Antibody Fv substitutions against a Bdelloidea NHL repeat-containing protein

Target, an NHL repeat-containing protein from Bdelloidea: MKWVEGAKQGIVVAGGQGQGNGLTQLYCPQGVVVDQLGTVYVADQGNDRIMRWPKGATQGSAIVGGNGRGGQSNQLYGPVGLSFDRHGNLYVVDYGNHRVQEFNIDSNA

Starting Fv, with heavy (HC) and light (LC) chains each numbered sequentially: VH: QITLKESGPTLVKPTQTLTLTCTFSGFSMSNDDEAVSWIRQPPGKALEWLASILGVDEKYYNPSLKSRLTVTKDTSKNQVVLTMTNMDPVDTATYYCARGEGVYFGYWGQGTLVTVSS VL: DIQMTQSPSSLSTSVGDRVTITCRASQDIYDYLAWYQQKPGKAPKLLIYDATNLQSGVASRFSGSGSGTDFTFTISSLQPEDVATYFCQQFSGGLYTFGQGTKLEIK

Here is the predicted structure of the unmutated complex.
Amino acid sequence: MKWVEGAKQGIVVAGGQGQGNGLTQLYCPQGVVVDQLGTVYVADQGNDRIMRWPKGATQGSAIVGGNGRGGQSNQLYGPVGLSFDRHGNLYVVDYGNHRVQEFNIDSNA
Amino acid sequence: QITLKESGPTLVKPTQTLTLTCTFSGFSMSNDDEAVSWIRQPPGKALEWLASILGVDEKYYNPSLKSRLTVTKDTSKNQVVLTMTNMDPVDTATYYCARGEGVYFGYWGQGTLVTVSS
Amino acid sequence: DIQMTQSPSSLSTSVGDRVTITCRASQDIYDYLAWYQQKPGKAPKLLIYDATNLQSGVASRFSGSGSGTDFTFTISSLQPEDVATYFCQQFSGGLYTFGQGTKLEIK
């Protein structure tokens, strides 16, 4: 659907191909953060995964999750929060497992 | 066996601050894989979630009440404490604490009725 | 804030009847929905989690279905001990909302 009011449309930088579990899709996203290189990270709660979208990418990729709902190291349950610490590590709240995961984001390499 | 019990005053005057303690056994908040929540129910009305605290010290509050709520934990005593400021007669309710199971409430305390009246 | 609209608000039916209660979310919540039973003067009891999963120790006559915005709770054959108030609860982004409840009675 095209934007007809205001003439300026939002630019889709993550998702954008409807609701679902594909690499261009999200389901009930709960949070988004952007690093200094313009990479977008999304807590894709409905798919129990964290998605990553480099600047200009047409598809995302999962950095964790998307392997069924659960508590294994490659699984999430209801991810709700994303943030960066002062060193640029990605901090993920895996709410249903009541834990926090940290990822070293090597975006400066 | 997991148990939770709410304690604190049963009568509070308007404008006062309510402090409730949830004392639990059968699990520990020193394990960063636990969560405790506070939920209230006015007499004859729907349940209303107030706050949650995870063992990793992440805290979540009902947005409509956030300015009045603080949740903390004392891991060594197996306690979670709720503080609610500026109490009003409409805050009269039974207050529950509950242990998280996934993103839901699997174990509940018996509840404590708090009446806010002059 | 996600609102949960539950229907009916009350229901009176006979032992052995099939009971159906619905919840509608104001926004898509996928399957992040639970059903609780609450008897007078008691704390709620979790029956169904993740929309369809039966909690351990809960009788098999209870079931849940749905995803997205529309959810259904069913008692396949009502028993006398099922007299209670039933309500749904959603989870989204660390926040919770409960339905207003359905009071279930036996004729």
């Amino acid at each position: 659907m095209k934007w007809v009011e205001g003439a300026k449309q939002g630019i889709v930088v993550a998702g954008g191909q409807g609701q679902g579990n594909g690499l261009t899709q999200l389901y009930c996203p709960q949070g988004v953060v952007v690093d200094q290189l313009g990479t977008v990270y999304v807590a894709d709660q409905g798919n129990d995964r964290i998605m990553r979208w480099p600047k200009g990418a047409t598809q995302g990729s999962a950095i964790v999750g998307g392997n069924g709902r659960g508590g294994q190291s490659n699984q999430l349950y209801g991810p709700v929060g994303l943030s960066f610490d002062r060193h640029g590590n990605l901090y993920v709240v895996d709410y249903g497992n009541h834990r926090v995961q940290e990822f070293n984001i090597d975006s400066n390499a | 066996q997991i148990t939770l019990k709410e304690s604190g005053p049963t009568l509070v005057k308007p404008t006062q601050t309510l402090t409730l303690t949830c004392t639990f056994s059968g699990f520990s908040m020193s394990n960063d894989d636990e969560a405790v929540s506070w939920i209230r129910q006015p007499p004859g009305k729907a349940l209303e979630w107030l706050a949650s605290i995870l063992g990793v010290d992440e805290k979540y509050y009902n947005p409509s009440l956030k300015s009045r709520l603080t949740v903390t934990k004392d891991t060594s005593k197996n306690q979670v404490v709720l503080t609610m400021t500026n109490m009003d007669p409409v805050d009269t309710a039974t207050y529950y604490c509950a242990r998280g199971e996934g993103v839901y409430f699997g174990y509940w305390g018996q509840g404590t009725l708090v009446t806010v009246s002059s | 804030d996600i609102q949960m609209t539950q229907s009916p608000s009350s229901l009176s039916t006979s032992v052995g009847d099939r009971v159906t209660i619905t919840c509608r979310a104001s926004q898509d919540i996928y399957d992040y929905l639970a059903w609780y039973q609450q008897k007078p003067g008691k704390a709620p009891k979790l029956l169904i989690y993740d929309a369809t999963n039966l909690q351990s120790g809960v009788a098999s006559r209870f079931s849940g279905s749905g995803s997205g915005t529309d959810f259904t709770f069913t008692i396949s054959s009502l028993q006398p001990e099922d007299v209670a108030t039933y309500f749904c609860q959603q989870f989204s982004g660390g926040l919770y909302t409960f339905g207003q409840g359905t009071k279930l009675e036996i004729k």

All structures and changes in binding were computed, and none was checked by experiment.

Mutant 1. For HC D33H, E58L and Y60F, the prediction was essentially unaltered binding. HC L58 still lay against target V93, and HC F60 against target V80 and Y95, suggesting that neither the carboxylate nor the hydroxyl was essential. HC H33 added contact with target R99, while HC V56 and V103 lost target V100 and Y95, respectively. The starting design remained the parent sequence.

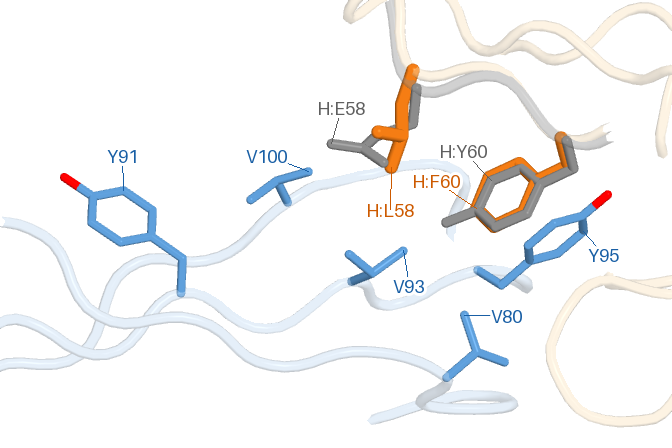
HC Y60F and E58L near target V80, V93 and Y95, with old side chains gray, new ones orange and target residues blue. The close-ups each come from a single predicted structure, whose polar contacts are dashed; some don't hold up in repeat predictions, and the text doesn't count them.

Mutant 2. According to the model, HC Y60H and V103T with LC D31E greatly decreased binding, and they were dropped. No reliable pose emerged. In the parent sequence, both HC residues touched target Y95, and LC D31 formed a salt bridge with target R69. More polar side chains or a longer acid may have disturbed these contacts.

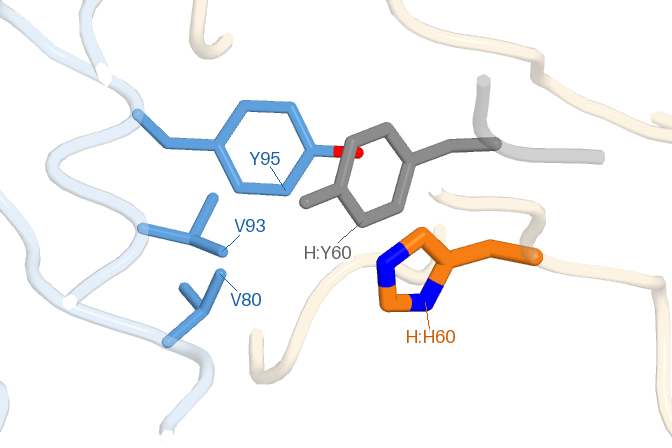
HC Y60H with target V80, V93 and Y95.

Mutant 3. When the binder took on HC G102Y and LC F91Q, the predicted result was a large loss of binding, and neither was kept. The complex could not be modelled with confidence. LC F91 had rested against target Q45, V80 and Y95, a largely nonpolar patch that glutamine may suit poorly, although the added tyrosine could also have contributed.

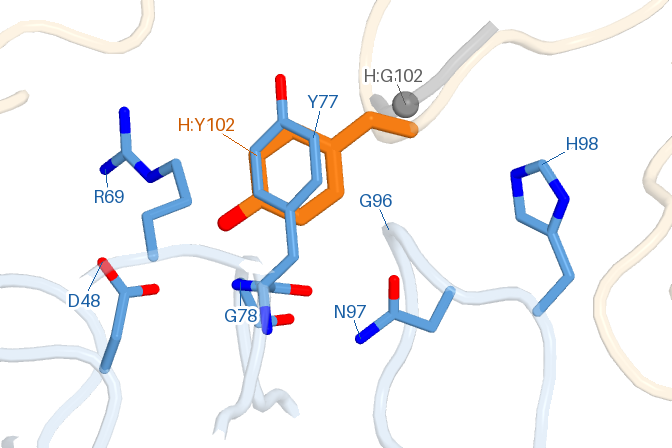
HC G102Y laid onto the parent pose, near target Y77, G96 and H98.

Mutant 4. HC D33R and E34D were assessed, and the modelled binder performed like the parent sequence, which stayed in place. HC residue 33 hydrogen-bonded to target H98 through its backbone, which probably explained why a charge reversal was tolerated. HC residue 34 only grazed that histidine in either form.

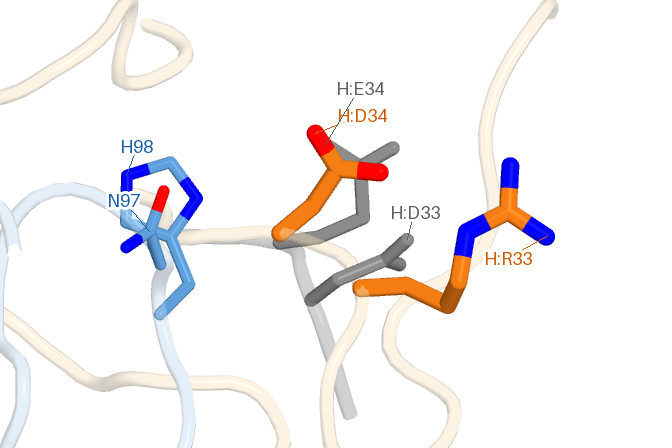
HC D33R and E34D with target N97 and H98.

Mutant 5. Carrying LC Y30D, D31S and F91L, the binder was predicted to associate far less readily than the parent sequence and was discarded. Its pose was uncertain. The substitutions removed the ring against target Y27 and G46, the acid paired with target R69, and the ring against target V80 and Y95. Any of these losses could have mattered.

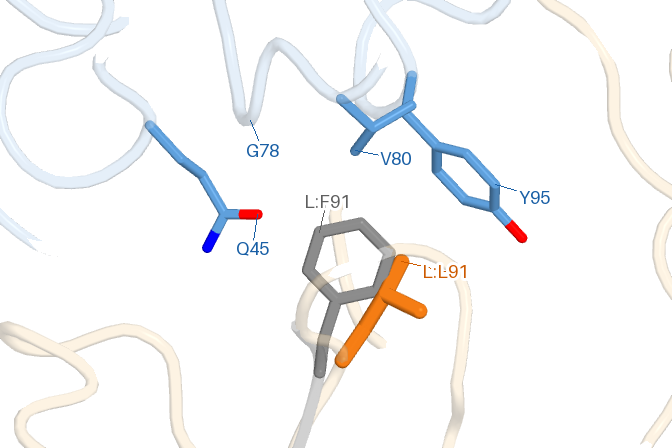
LC F91L laid onto the parent pose, near target Q45, V80 and Y95.

Mutant 6. Where LC Y96L was made, computed affinity was roughly preserved. The tyrosine had packed against and hydrogen-bonded to target Y95, whereas leucine hardly reached it. That contact therefore seemed dispensable, perhaps because other binder residues surrounded the same ring. The parent sequence was retained.

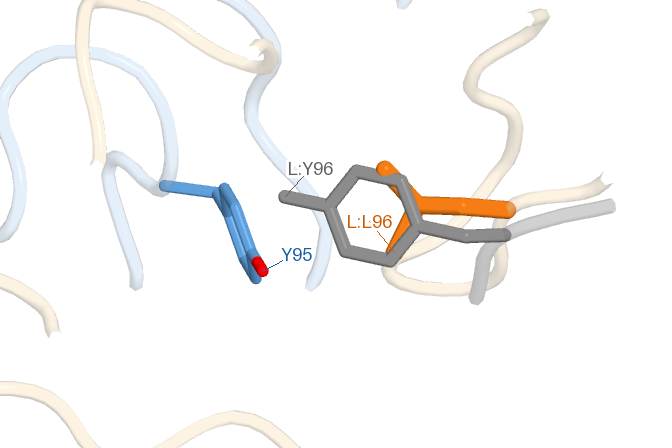
LC Y96L with target Y95.

Mutant 7. Modelling HC E58L, Y60F and G102N gave about the same binding, so the parent sequence stood. HC L58 and F60 kept the existing nonpolar contacts. HC N102 reached target Y77 and G96 and hydrogen-bonded to the latter's backbone. Lost packing of HC V56 on target V100 and LC D50 on target Y77 may have offset this.

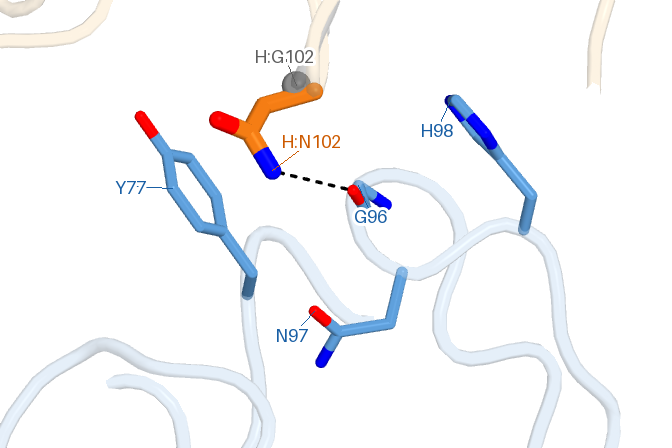
HC G102N with target Y77, G96 and H98.

Mutant 8. In the structural model, HC G100L with LC D31N left binding largely unaffected, and neither was adopted. Leucine added packing against target Y95 and H98. However, the LC D31 salt bridge to target R69 became a hydrogen bond, and LC D50 stopped packing against target Y77. Gains and losses may have cancelled.

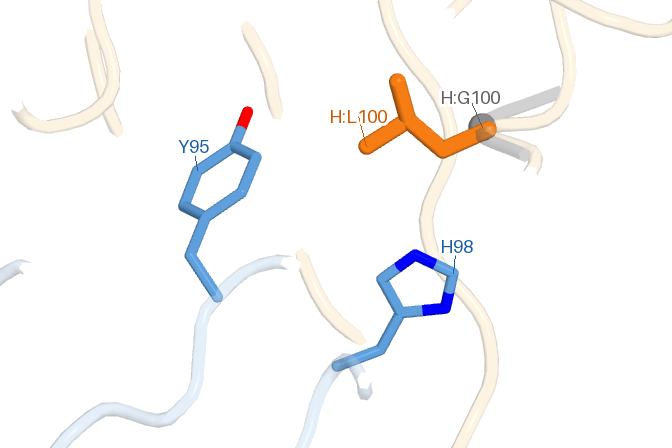
HC G100L with target Y95 and H98.

Mutant 9. Giving the binder HC E58Q with LC Y32T and G93A brought a steep predicted loss of binding and no dependable pose. The parent sequence was kept. LC Y32 had nestled among target Q45, R69, Y77 and G78 and hydrogen-bonded to target D48. Threonine was plausibly too small for that site, though its effect was not separated from the others.

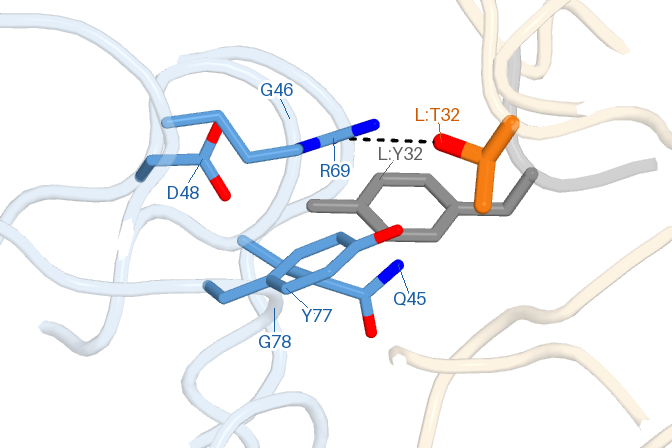
LC Y32T with target Q45, D48, R69, Y77 and G78.

Mutant 10. LC Y30K was assessed, and the binder was predicted to outperform the parent sequence. Lysine kept the packing against target Y27 and G46 and added a hydrogen bond to the latter's backbone, where a carbonyl can accept one from an amine. This apparently outweighed the nearby positive charge of target R69 and the lost contact between HC V103 and target Y95. The mutant became the parent sequence.

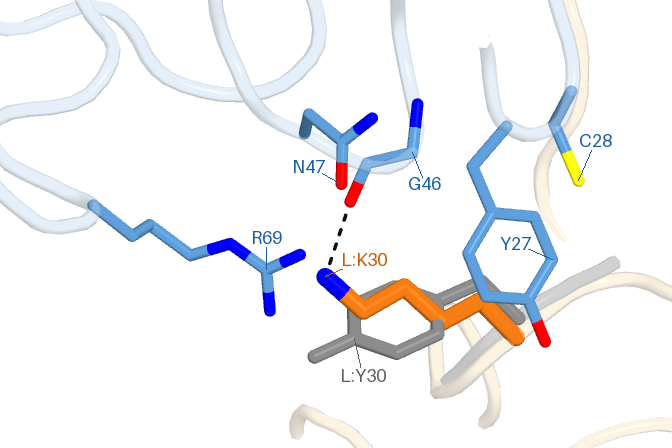
LC Y30K with target Y27, G46 and R69.

Mutant 11. With HC L54I and G100L, the modelled binder associated more readily, and both were carried forward. HC I54 kept target Y95 but gave up target H98, while HC L100 and V103 gained packing on target Y95. HC E58 shifted from target Y91 and V93 to V100. Fuller nonpolar enclosure of target Y95 was a likely reason for the gain, but neither substitution was tested alone.

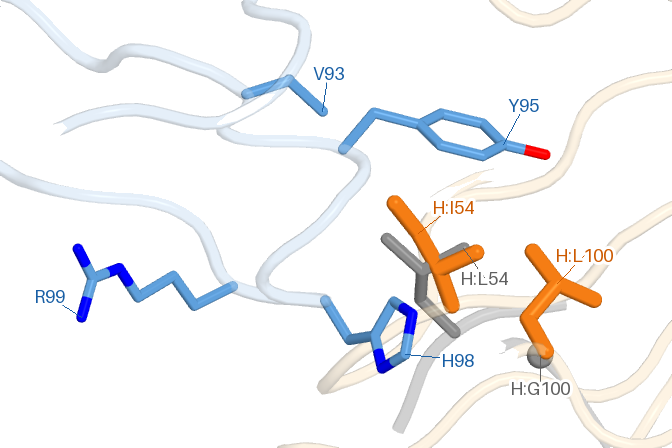
HC L54I and G100L with target V93, Y95 and H98.

Mutant 12. Where LC K30Y, D31E and S92T were made, predicted affinity fell sharply, and they were rejected. The reversion removed the hydrogen bond to target G46, and LC T92 lost the one to target Q30. LC E31 kept its charge but not the salt bridge to target R69, suggesting that side-chain length mattered. LC D50 also stopped packing against that arginine.

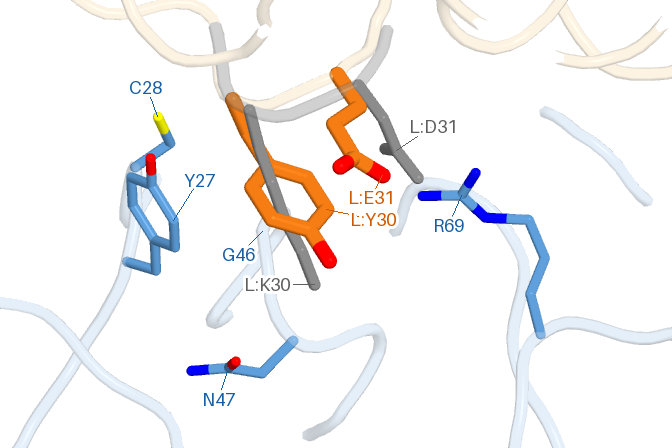
LC K30Y and D31E with target Y27, G46 and R69.

Mutant 13. For HC Y60F with LC K30Y and D31N, the model returned impaired binding, and the parent sequence was unchanged. The hydrogen bond to target G46 was lost again, and LC N31 offered target R69 only a neutral partner. New packing of HC F60 on target V93 and HC I54 on target H98 apparently did not compensate.

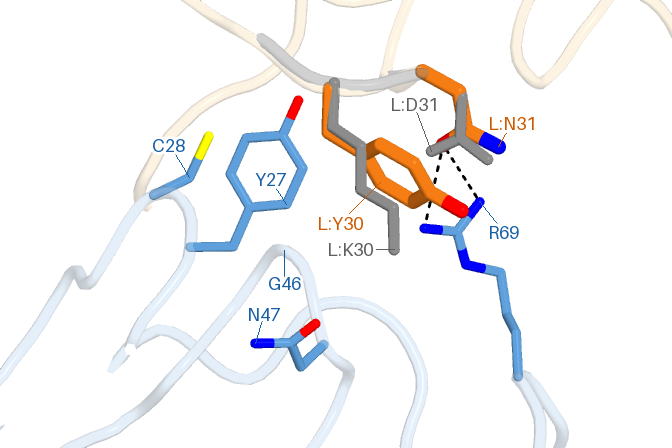
LC K30Y and D31N with target Y27, G46 and R69.

Mutant 14. According to the model, HC A35V decreased binding, and it was not kept. Both alanine and valine packed against target H98, so the contacts did not explain the result. The branched side chain may have been too bulky for this position.

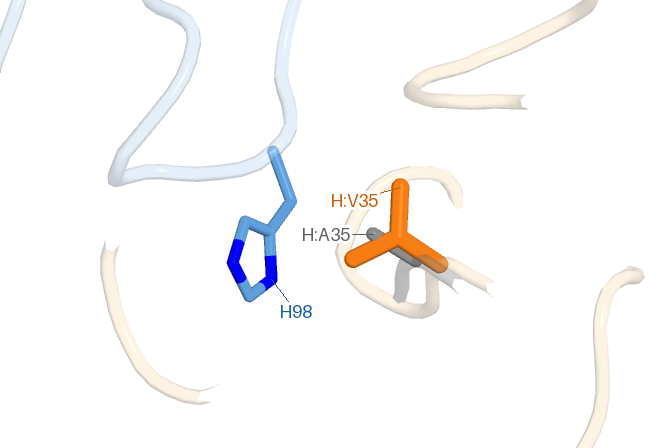
HC A35V with target H98.

Mutant 15. When the binder took on HC D32L, the computed result was little change in binding. Either residue only brushed target H98, consistent with a peripheral position. HC I54 and L100 gained packing on that histidine without evident benefit, and the parent sequence stayed as it was.

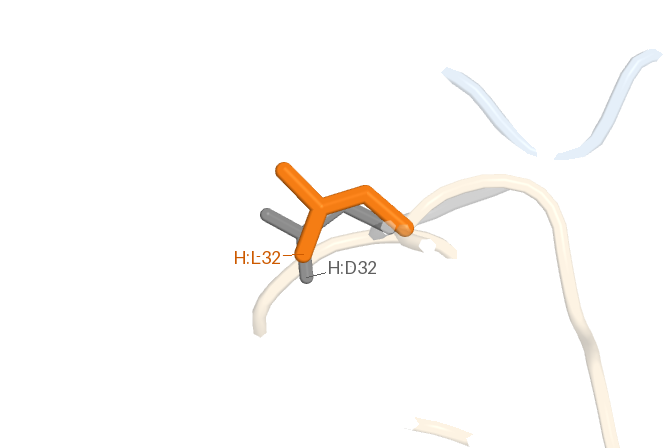
HC D32L, with no target residue near enough to be drawn.

Mutant 16. HC G102N and Y104W were assessed with LC I29M, and the modelled binder outperformed and replaced the parent sequence. HC N102 kept its backbone bond to target H98, adding packing on target Y77 and G96 and a hydrogen bond to the latter's backbone. HC W104 and LC M29 stayed at the fringe. HC E58 regained target V93, LC K30 no longer sat close to target R69, and LC Y32 lost its bond to the target Q45 backbone. Asparagine made the clearest new contacts, but these had brought no net gain in mutant 7, so context or the accompanying substitutions may have mattered.

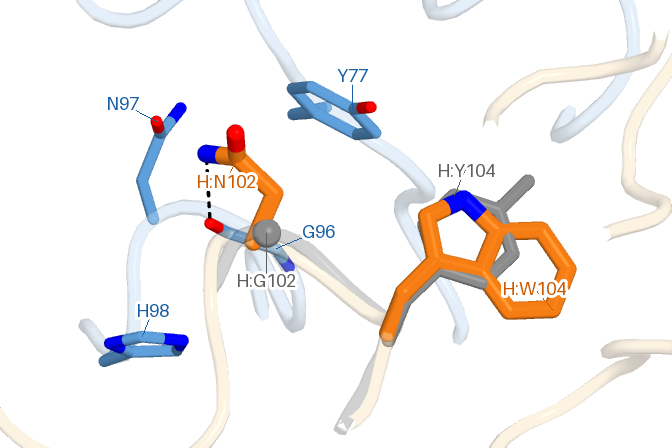
HC G102N and Y104W with target Y77, G96 and H98.

Mutant 17. With HC D33T and I54L plus LC D31N, the binder was expected to associate less readily and was set aside. HC T33 kept the backbone bond to target H98, HC L54 regained packing there, and target V100 passed from HC E58 to V56. LC N31 reduced the salt bridge with target R69 to a hydrogen bond. That change or the return to leucine could have been responsible.

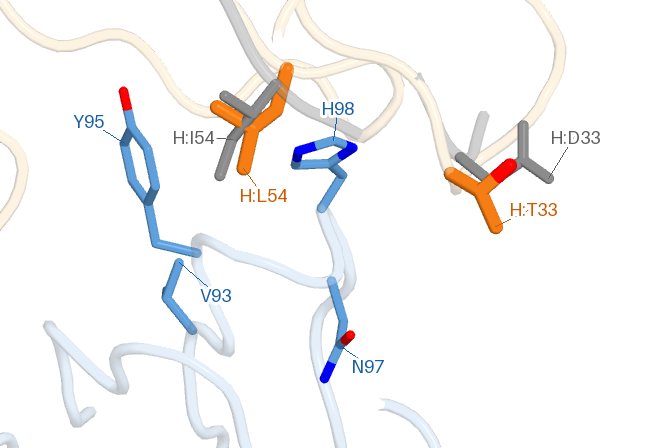
HC I54L and D33T with target V93, Y95 and H98.

Mutant 18. Where HC N102H and LC Y32W were made, predicted affinity held about level, and the parent sequence was kept. Histidine reproduced the asparagine's contacts. Tryptophan retained packing on target Q45, R69, Y77 and G78 without the tyrosine's hydrogen bonds, suggesting that a large ring mattered more than the hydroxyl. Target R69 also lost packing with LC D50 and again lay near LC K30.

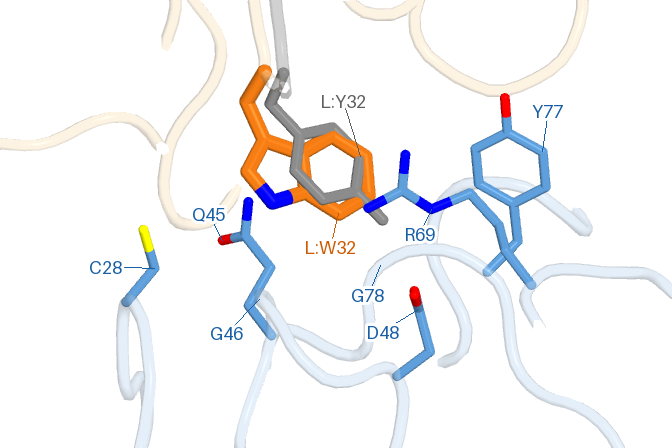
LC Y32W with target Q45, D48, R69, Y77 and G78.

The best design overall was mutant 16, which carried HC L54I, G100L, G102N and Y104W with LC I29M and Y30K. It was predicted to bind far better than the starting design, and its interface was modelled with confidence.

Final sequence: VH: QITLKESGPTLVKPTQTLTLTCTFSGFSMSNDDEAVSWIRQPPGKALEWLASIIGVDEKYYNPSLKSRLTVTKDTSKNQVVLTMTNMDPVDTATYYCARLENVWFGYWGQGTLVTVSS VL: DIQMTQSPSSLSTSVGDRVTITCRASQDMKDYLAWYQQKPGKAPKLLIYDATNLQSGVASRFSGSGSGTDFTFTISSLQPEDVATYFCQQFSGGLYTFGQGTKLEIK

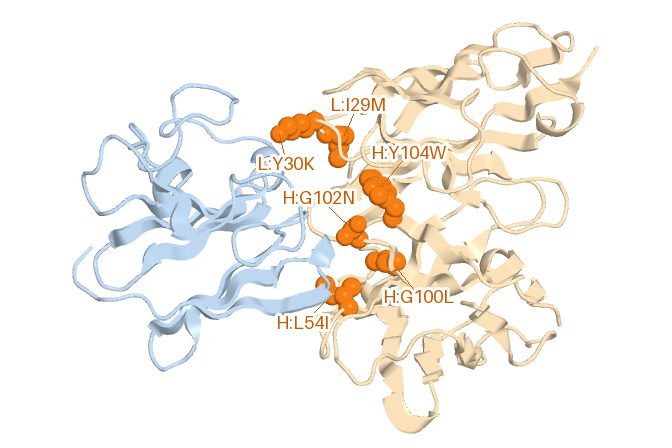
The whole final complex, with the target pale blue, the binder pale orange and side chains that differ from the start as orange spheres.

The predictions favored a nonpolar surround for target Y95 and V80, built from aliphatic HC I54, L100 and V103 and aromatic HC Y60 and LC F91. Beside target H98, they favored a small alanine at HC 35, and asparagine or histidine at HC 102 to reach target Y77 and the target G96 backbone. On the light-chain side, they favored lysine at LC 30 for the target G46 backbone, the only gain traced to a single substitution. Target R69 appeared well served by aspartates at LC 31 and 50 and a large aromatic residue at LC 32.

The predictions tolerated some variation at HC 32, 33, 34 and 58 and LC 96, but disfavored valine at HC 35. They also disfavored combinations that removed the ring at LC 32 or 91, placed histidine at HC 60, or changed LC D31 to glutamate or serine, although none of those substitutions was tested alone.